The surface covered by this nanobody combined helices, bearing both aromatic and polar side chains, with a neighbouring loop containing a histidine and a proline. It belonged to an EthD domain-containing protein from Aspergillus. All the structures and binding effects that follow were computed, and only experiments could confirm them.

The target sequence was: MPKDLTFNVHYTDEFSHNFYGDGKKLAGNMREIYHDQNIEFPDDFDSTMTVPPVHFMQVSASDDVDVEKLKAVHVPAGLDVEIHEWHM

The starting nanobody was: QVQLVETGGGLVQAGGSLRLSCAASGNTSGIYVTGWYRQAPGKQRELVAAITRGGNTGYADSVQGRFTISRDNAKNAVYLQMNSLTPEDTAVYFCNAELIGLGLTEEEAFYWGQGTQVTVSS

Predicted starting complex, target first:
């Protein structure tokens, strides 16, 4: 069965937010960062209504993907990525 | 396993322009962010400009509107066009590359060039 993951993205500062963008731009950057992982990324990020907003994406991954290895992918400075596995 | 070489520094009069080049060689396919930093005597190294592989750019407030970062993917090169230079821009300018990929350590993710001196006389 595929694994359902949530990617939560935080920016370390406003420069990083402007530099990496949000929405479709952020999705494009995330797709590039994780390009060699067996993951189907949507083409857009969503956000919460909180202050500050949390930028998130629901992602489907192959059953054989090791979530702990995903967490070990080097993410560029200015982004903080949290990955949570969803169980139904 | 990436080497970065800066060129284009030198002495220039205030109001003048310079173009810095950063050439990358080695295993460059993982480079995601390339940036220019500068360090003036007695000061901390500061970010000047950065560009992602996808072309997103960012600038320090102090250079916004005067400096332009760009890249040439065919040459594996990143450039910093510096216009309207003032003596406060005098510094050693360093190129930096940040890689992405599984399992990279800090030493494996960041590479620095040797720096190029820019001197702006009044």
């Amino acid at each position: 069965m595929p694994k359902d993951l949530t990617f939560n993205v935080h920016y370390t500062d406003e420069f990083s937010h402007n530099f990496y963008g949000d929405g479709k731009k952020l999705a494009g950057n995330m797709r590039e960062i994780y390009h060699d992982q067996n993951i189907e990324f949507p083409d857009d990020f969503d956000s919460t209504m909180t202050v500050p907003p949390v930028h998130f994406m629901q992602v489907s991954a192959s059953d054989d993907v090791d979530v702990e290895k995903l967490k070990a992918v080097h993410v560029p400075a200015g982004l903080d990525v949290e990955i949570h596995e969803w169980h139904m | 396993q990436v080497q970065l070489v800066e060129t284009g520094g030198g002495l220039v009069q205030a109001g003048g322009s310079l173009r810095l080049s950063c050439a990358a060689s080695g295993n460059t396919s993982g480079i995601y962010v390339t940036g220019w930093y500068r360090q003036a005597p007695g000061k901390q190294r500061e970010l000047v400009a950065a560009i992602t592989r996808g072309g997103n750019t960012g600038y320090a407030d102090s250079v916004q509107g005067r400096f332009t970062i760009s890249r040439d993917n065919a040459k594996n090169a990143v450039y910093l066009q510096m216009n309207s230079l003032t003596p406060e821009d005098t510094a050693v300018y360093f190129c930096n590359a940040e890689l992405i990929g599984l399992g990279l350590t800090e030493e494996e993710a960041f590479y620095w060039g040797q720096g190029t001196q820019v001197t702006v006389s009044s």

Numbering runs sequentially along each chain, without an antibody scheme. Initially, the binder's CDR1 and CDR2 loops lay against the target's helices around Phe19 and Asn29, and its framework Leu47 met target Phe15. CDR3 followed the target loop from Val73 to Ala77. Every mutation was in the binder, and each mutant was built on and compared with the working design, the best one up to that point.

## Mutant 1

Together, p.Glu98Leu and p.Gly101Tyr in CDR3 were predicted to be severely damaging. Glu98 had hydrogen-bonded to the target's His74 and Ala77 backbone, while Gly101 had paired backbone to backbone with His74. The mutant could not be placed reliably on the target. Leucine's side chain cannot hydrogen-bond and tyrosine may have crowded the loop, so either could have been responsible.

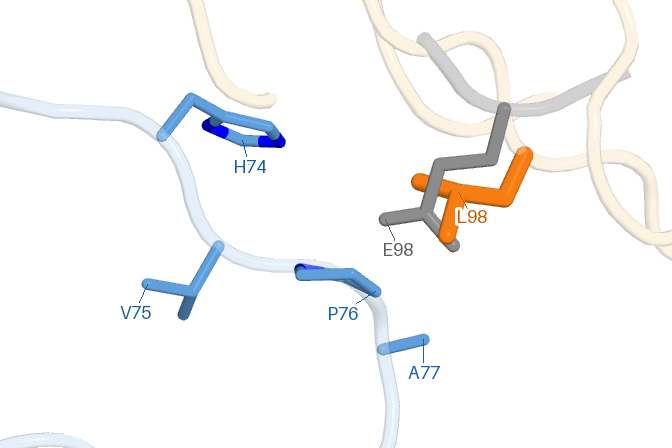
The p.Glu98Leu site with target His74, Val75, Pro76 and Ala77, showing the old side chain in gray, the new in orange and target residues in blue. Each close-up shows one of several predicted models, with close polar atoms joined by dashes; the discussion ignores those that don't recur across predictions.

## Mutant 2

The CDR3 pair p.Leu104Glu and p.Ala109Val was predicted to be tolerated, with no real gain. Both original residues had rested against target His74. Valine still did, but glutamate found no lasting partner. Binder Gly101 also lost its backbone bond, and Leu102 left target Lys69 and Ala72, losses that the level outcome did not reflect. The starting sequence remained the working design.

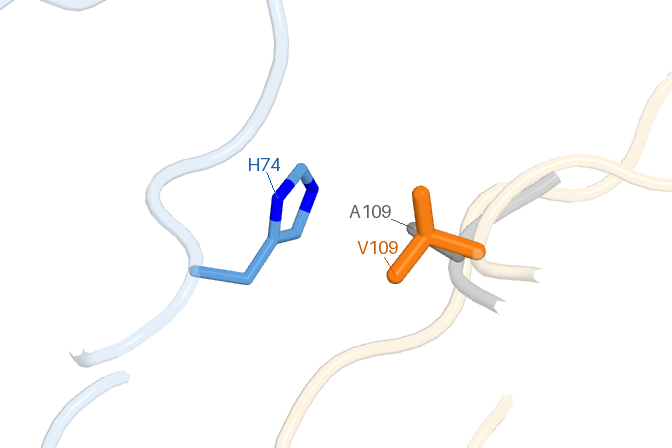
The p.Ala109Val site beside target His74.

## Mutant 3

In CDR1, p.Tyr32Phe was predicted to improve binding and was kept. Tyrosine had hydrogen-bonded to target Asn29 and lain against Glu32, Ile33 and Pro76. Phenylalanine gave up the bond, stayed against all of these residues and also reached target Tyr20. Binder Asn56 meanwhile lost its bond to the target's Phe19 backbone. A plain ring apparently suited this partly hydrophobic site better than one carrying a hydroxyl.

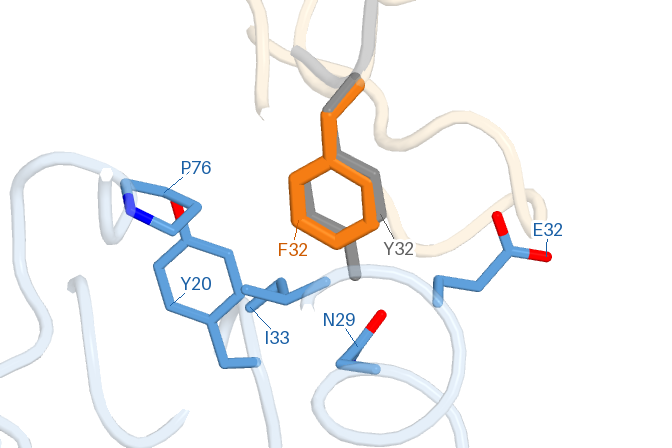
The p.Tyr32Phe site among target Tyr20, Asn29, Glu32, Ile33 and Pro76.

## Mutant 4

The calculation favored p.Ala50Pro in CDR2 combined with p.Ile100Val in CDR3, and both joined the working design. Alanine had touched target Phe19, and proline extended that contact to Phe15. Valine, though smaller than isoleucine, still met target Ile33 and Pro76. Binder Gly103 lost a backbone bond to target Ala72. Proline's compact ring may have fitted the aromatic patch well, but neither mutation was tested alone.

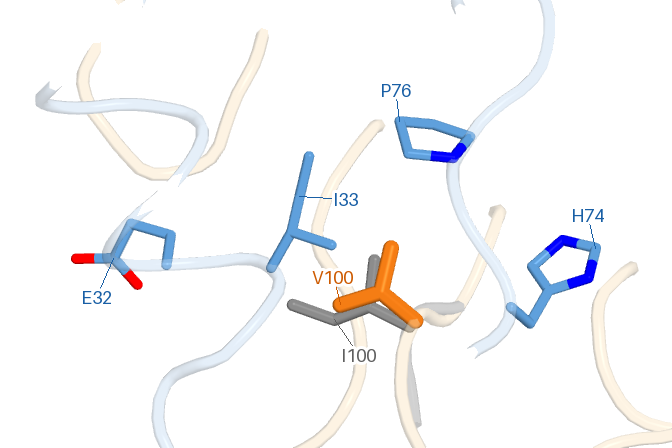
The p.Ile100Val site with target Glu32, Ile33, His74 and Pro76.

## Mutant 5

With p.Asn56Leu in CDR2 and p.Phe110Ile in CDR3, the nanobody was predicted to bind far more weakly. By now Asn56 had been hydrogen-bonding to target Asn29 and lying against Phe19 and Lys25, whereas leucine only grazed the area. Position 110 lost its faint contact with target His74, and binder Thr52 parted from target Tyr20. Removing the amide may have loosened CDR2, although the accompanying mutation could have contributed.

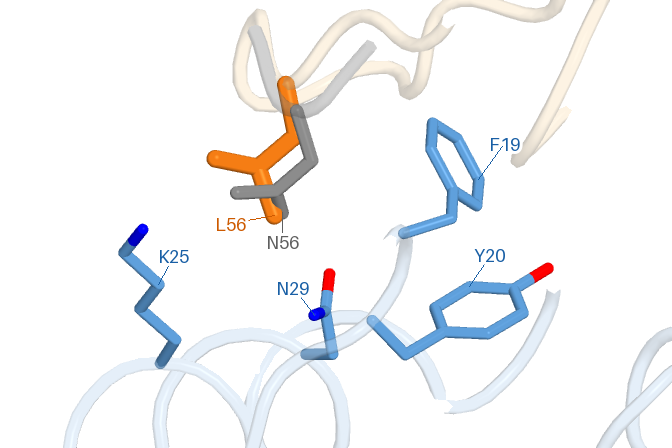
The p.Asn56Leu site near target Phe19, Tyr20, Lys25 and Asn29.

## Mutant 6

On its own, p.Ala109Ser in CDR3 left predicted binding essentially unchanged and was not retained. Serine preserved alanine's contact with target His74 and added a hydrogen bond to it. That bond may only have repaid the cost of taking the hydroxyl out of water.

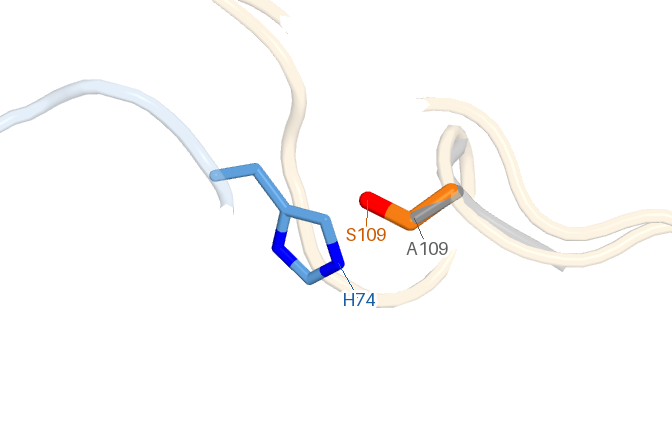
The p.Ala109Ser site next to target His74.

## Mutant 7

Combining p.Tyr59Lys in CDR2 with p.Gly101Ile in CDR3 was strongly disfavored by the calculation. Lysine, like tyrosine, merely brushed target Phe15. Isoleucine lost glycine's backbone bond to target His74 and formed nothing stable instead. Binder Leu104 also left that histidine, while Glu98 settled against it. A branched side chain at 101 may have distorted the loop.

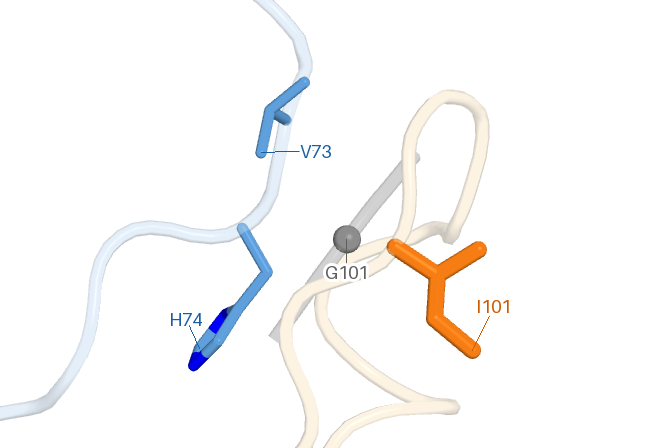
The p.Gly101Ile site with target Val73 and His74.

## Mutant 8

The mutant carrying p.Pro50Tyr in CDR2 and p.Leu102Thr in CDR3 came out far behind in the prediction. Proline had sat against target Phe15 and Phe19, and leucine against Lys69, Ala72 and Val73. No trustworthy binding arrangement emerged for the mutant. Tyrosine may have been too large for the aromatic patch, or threonine too short and polar to replace leucine.

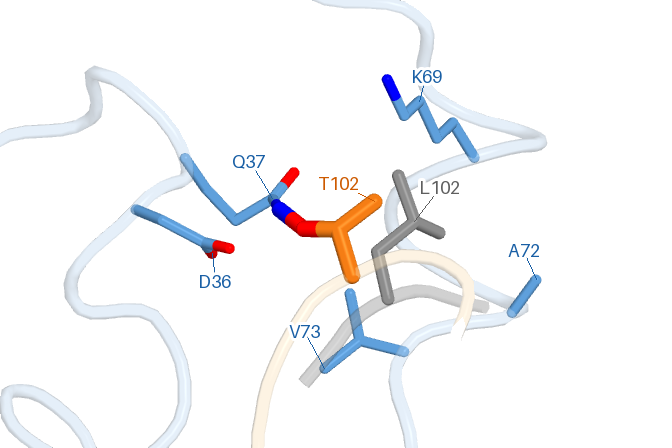
The p.Leu102Thr site with target Asp36, Gln37, Lys69, Ala72 and Val73.

## Mutant 9

Two conservative mutations, p.Val33Ile in CDR1 and p.Thr52Ser in CDR2, were predicted to impair binding. Both positions stayed against target Phe19, but isoleucine gained contact with target Tyr20 while serine lost it. The extra carbon at 33 perhaps failed to make up for the methyl group removed at 52.

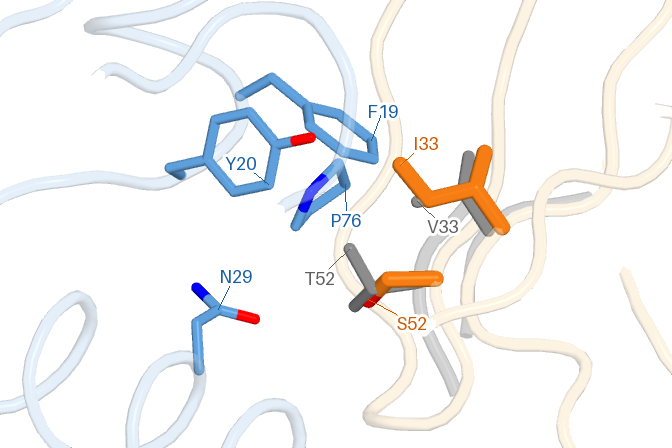
The p.Val33Ile and p.Thr52Ser sites with target Phe19, Tyr20, Asn29 and Pro76.

## Mutant 10

A large loss of binding was predicted for p.Pro50Ile in CDR2 plus p.Val100Tyr in CDR3. Proline had nestled against target Phe15 and Phe19, and valine against Ile33 and Pro76. With both enlarged, the complex could not be modelled with confidence. Crowding was a plausible cause, though at which position remained unclear.

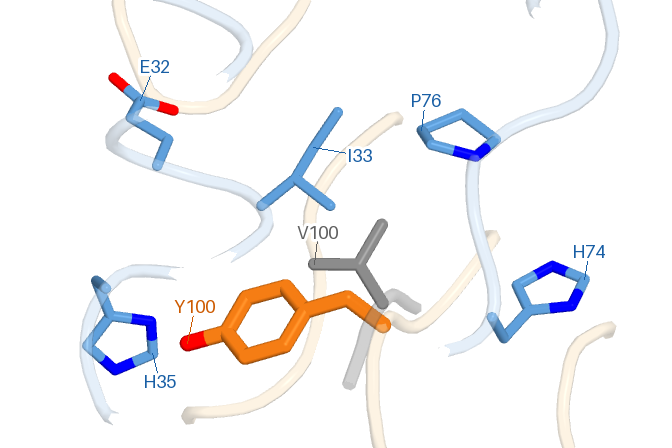
The p.Val100Tyr site with target Glu32, Ile33, His35, His74 and Pro76.

## Mutant 11

Taken alone, p.Gly101Ile in CDR3 was predicted to be damaging, though less so than alongside p.Tyr59Lys. The backbone bond to target His74 again gave way, leaving only a glancing contact. As before, binder Leu104 left the histidine and Glu98 leaned against it. Glycine's small size or flexibility probably helped the two backbones meet.

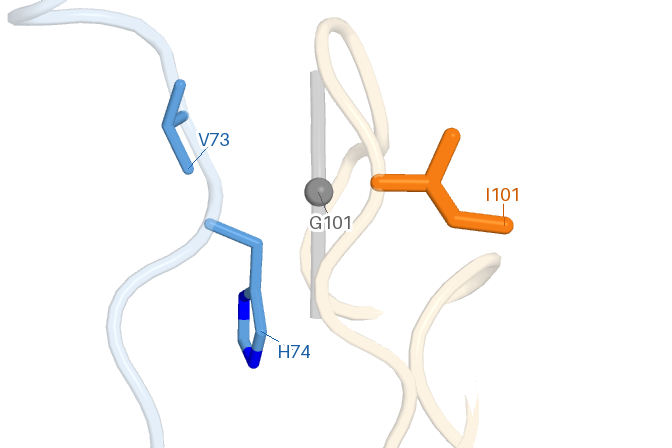
The p.Gly101Ile site alongside target Val73 and His74.

## Mutant 12

The pairing of p.Gly58Val in CDR2 and p.Gly101Asn in CDR3 came out behind in the prediction. Valine turned glycine's marginal contact with target Phe15 and Phe19 into a fuller one that included Asn18, and asparagine kept the backbone bond to target His74. The contacts did not explain the decline, although replacing either glycine might have strained the backbone.

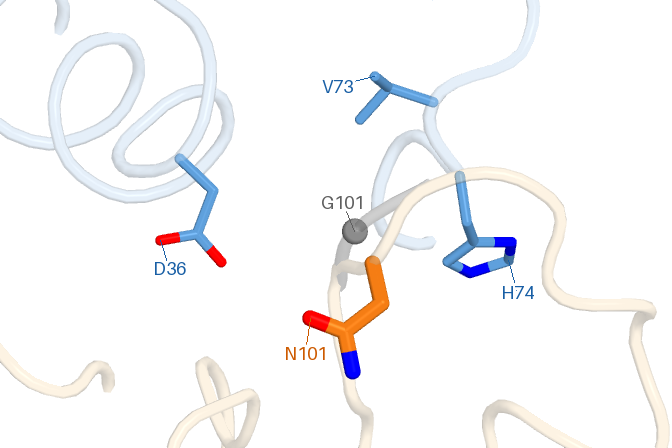
The p.Gly101Asn site with target Asp36, Val73 and His74.

## Mutant 13

The CDR1 reversion p.Phe32Tyr was disfavored by the calculation, so phenylalanine stayed. The hydrogen bond to target Asn29 returned and the contact with Tyr20 disappeared. This mirrored the earlier result, again suggesting that nonpolar contact was worth more here than the hydroxyl's bond.

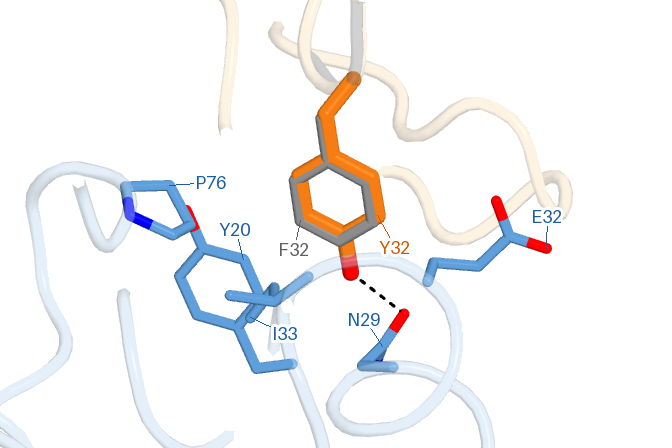
The p.Phe32Tyr site among target Tyr20, Asn29, Glu32, Ile33 and Pro76.

## Mutant 14

Introducing p.Gly30Arg in CDR1 and p.Ala109Trp in CDR3 was predicted to be advantageous, and both entered the working design. Neither glycine nor arginine at 30 engaged the target consistently. Tryptophan, like alanine, lay against target His74, and its broad ring may have covered the histidine more fully. An indirect effect of arginine could not be excluded.

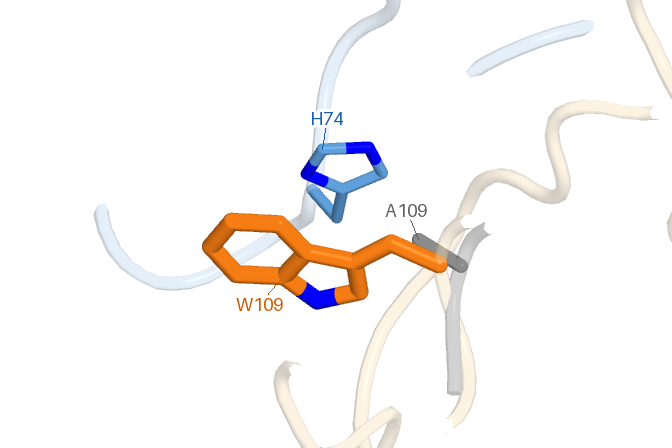
The p.Ala109Trp site beside target His74.

## Mutant 15

Weaker binding was predicted for p.Asn56Arg with p.Tyr59Leu, both in CDR2. Arginine traded asparagine's bond to target Asn29 for bonds to the backbone of Asn18, Phe19 and Tyr20, but brought its positive charge close to target Lys25. Leucine, like tyrosine, only skimmed target Phe15. Repulsion and the loss of the Asn29 bond may have outweighed the new bonds.

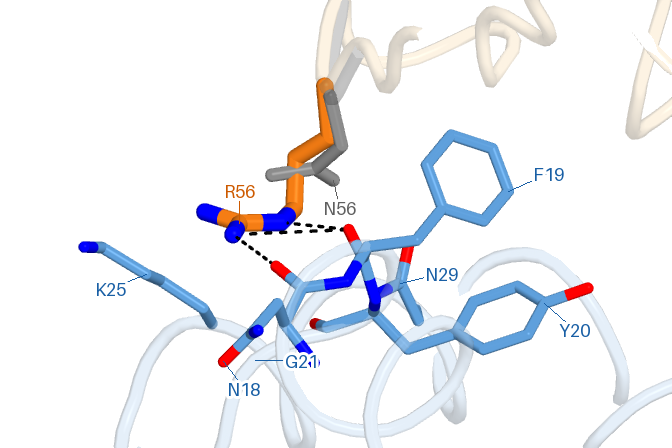
The p.Asn56Arg site with target Asn18, Phe19, Tyr20, Gly21, Lys25 and Asn29.

## Mutant 16

In CDR3, p.Glu98Gly and p.Leu102His were together predicted to impair binding. Glycine gave up glutamate's bonds to target His74 and Ala77 and its contact with Pro76. Histidine kept leucine's contacts with target Lys69 and Ala72 but lost Val73. Binder Val100 newly reached target Val75, which apparently did not compensate.

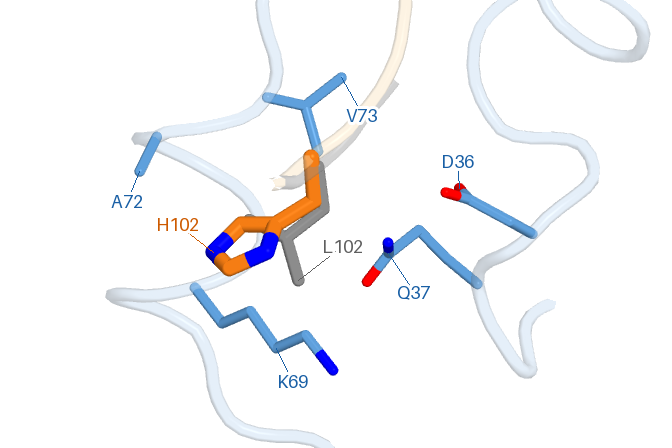
The p.Leu102His site with target Asp36, Gln37, Lys69, Ala72 and Val73.

## The design and its target

The best design overall was mutant 14, carrying p.Gly30Arg, p.Tyr32Phe, p.Ala50Pro, p.Ile100Val and p.Ala109Trp. It was predicted to bind much more tightly than the starting nanobody, with moderate confidence in the modelled interface.

Its sequence was: QVQLVETGGGLVQAGGSLRLSCAASGNTSRIFVTGWYRQAPGKQRELVAPITRGGNTGYADSVQGRFTISRDNAKNAVYLQMNSLTPEDTAVYFCNAELVGLGLTEEEWFYWGQGTQVTVSS

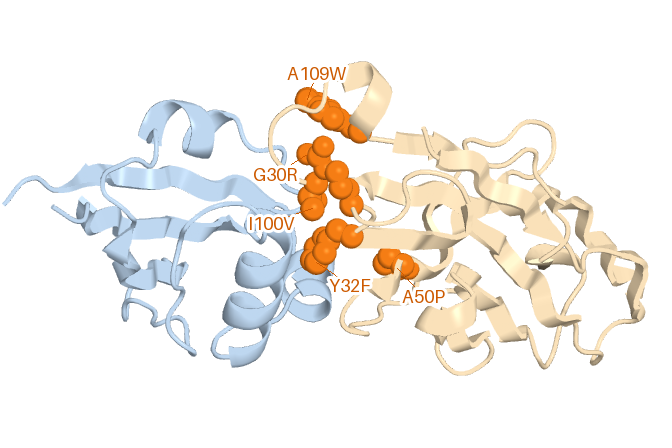
The whole final complex, with the target in pale blue, the binder in pale orange and side chains that differ from the start as orange spheres.

Against the target's Phe15, Phe19 and Tyr20, the predictions favored modest-sized side chains: binder Val33, Leu47, Pro50 and Thr52. The clearest preference was for phenylalanine over tyrosine at binder position 32, between target Tyr20, Ile33 and Pro76. Nearby, they favored keeping the neutral amide of binder Asn56, bonded to target Asn29.

Along the target's His74 loop, the favored binder offered Glu98 for hydrogen bonds, Gly101 for backbone pairing, aliphatic Val100 and Leu102 for nonpolar contact, and the large ring of Trp109. Most of these preferences came from paired mutations and so remained tentative. The predictions argued against bulk at 50, 100 or 101, polar replacements for Leu102, removal of the Glu98 carboxylate and positive charge near target Lys25. An added hydrogen bond was no assurance of better predicted binding.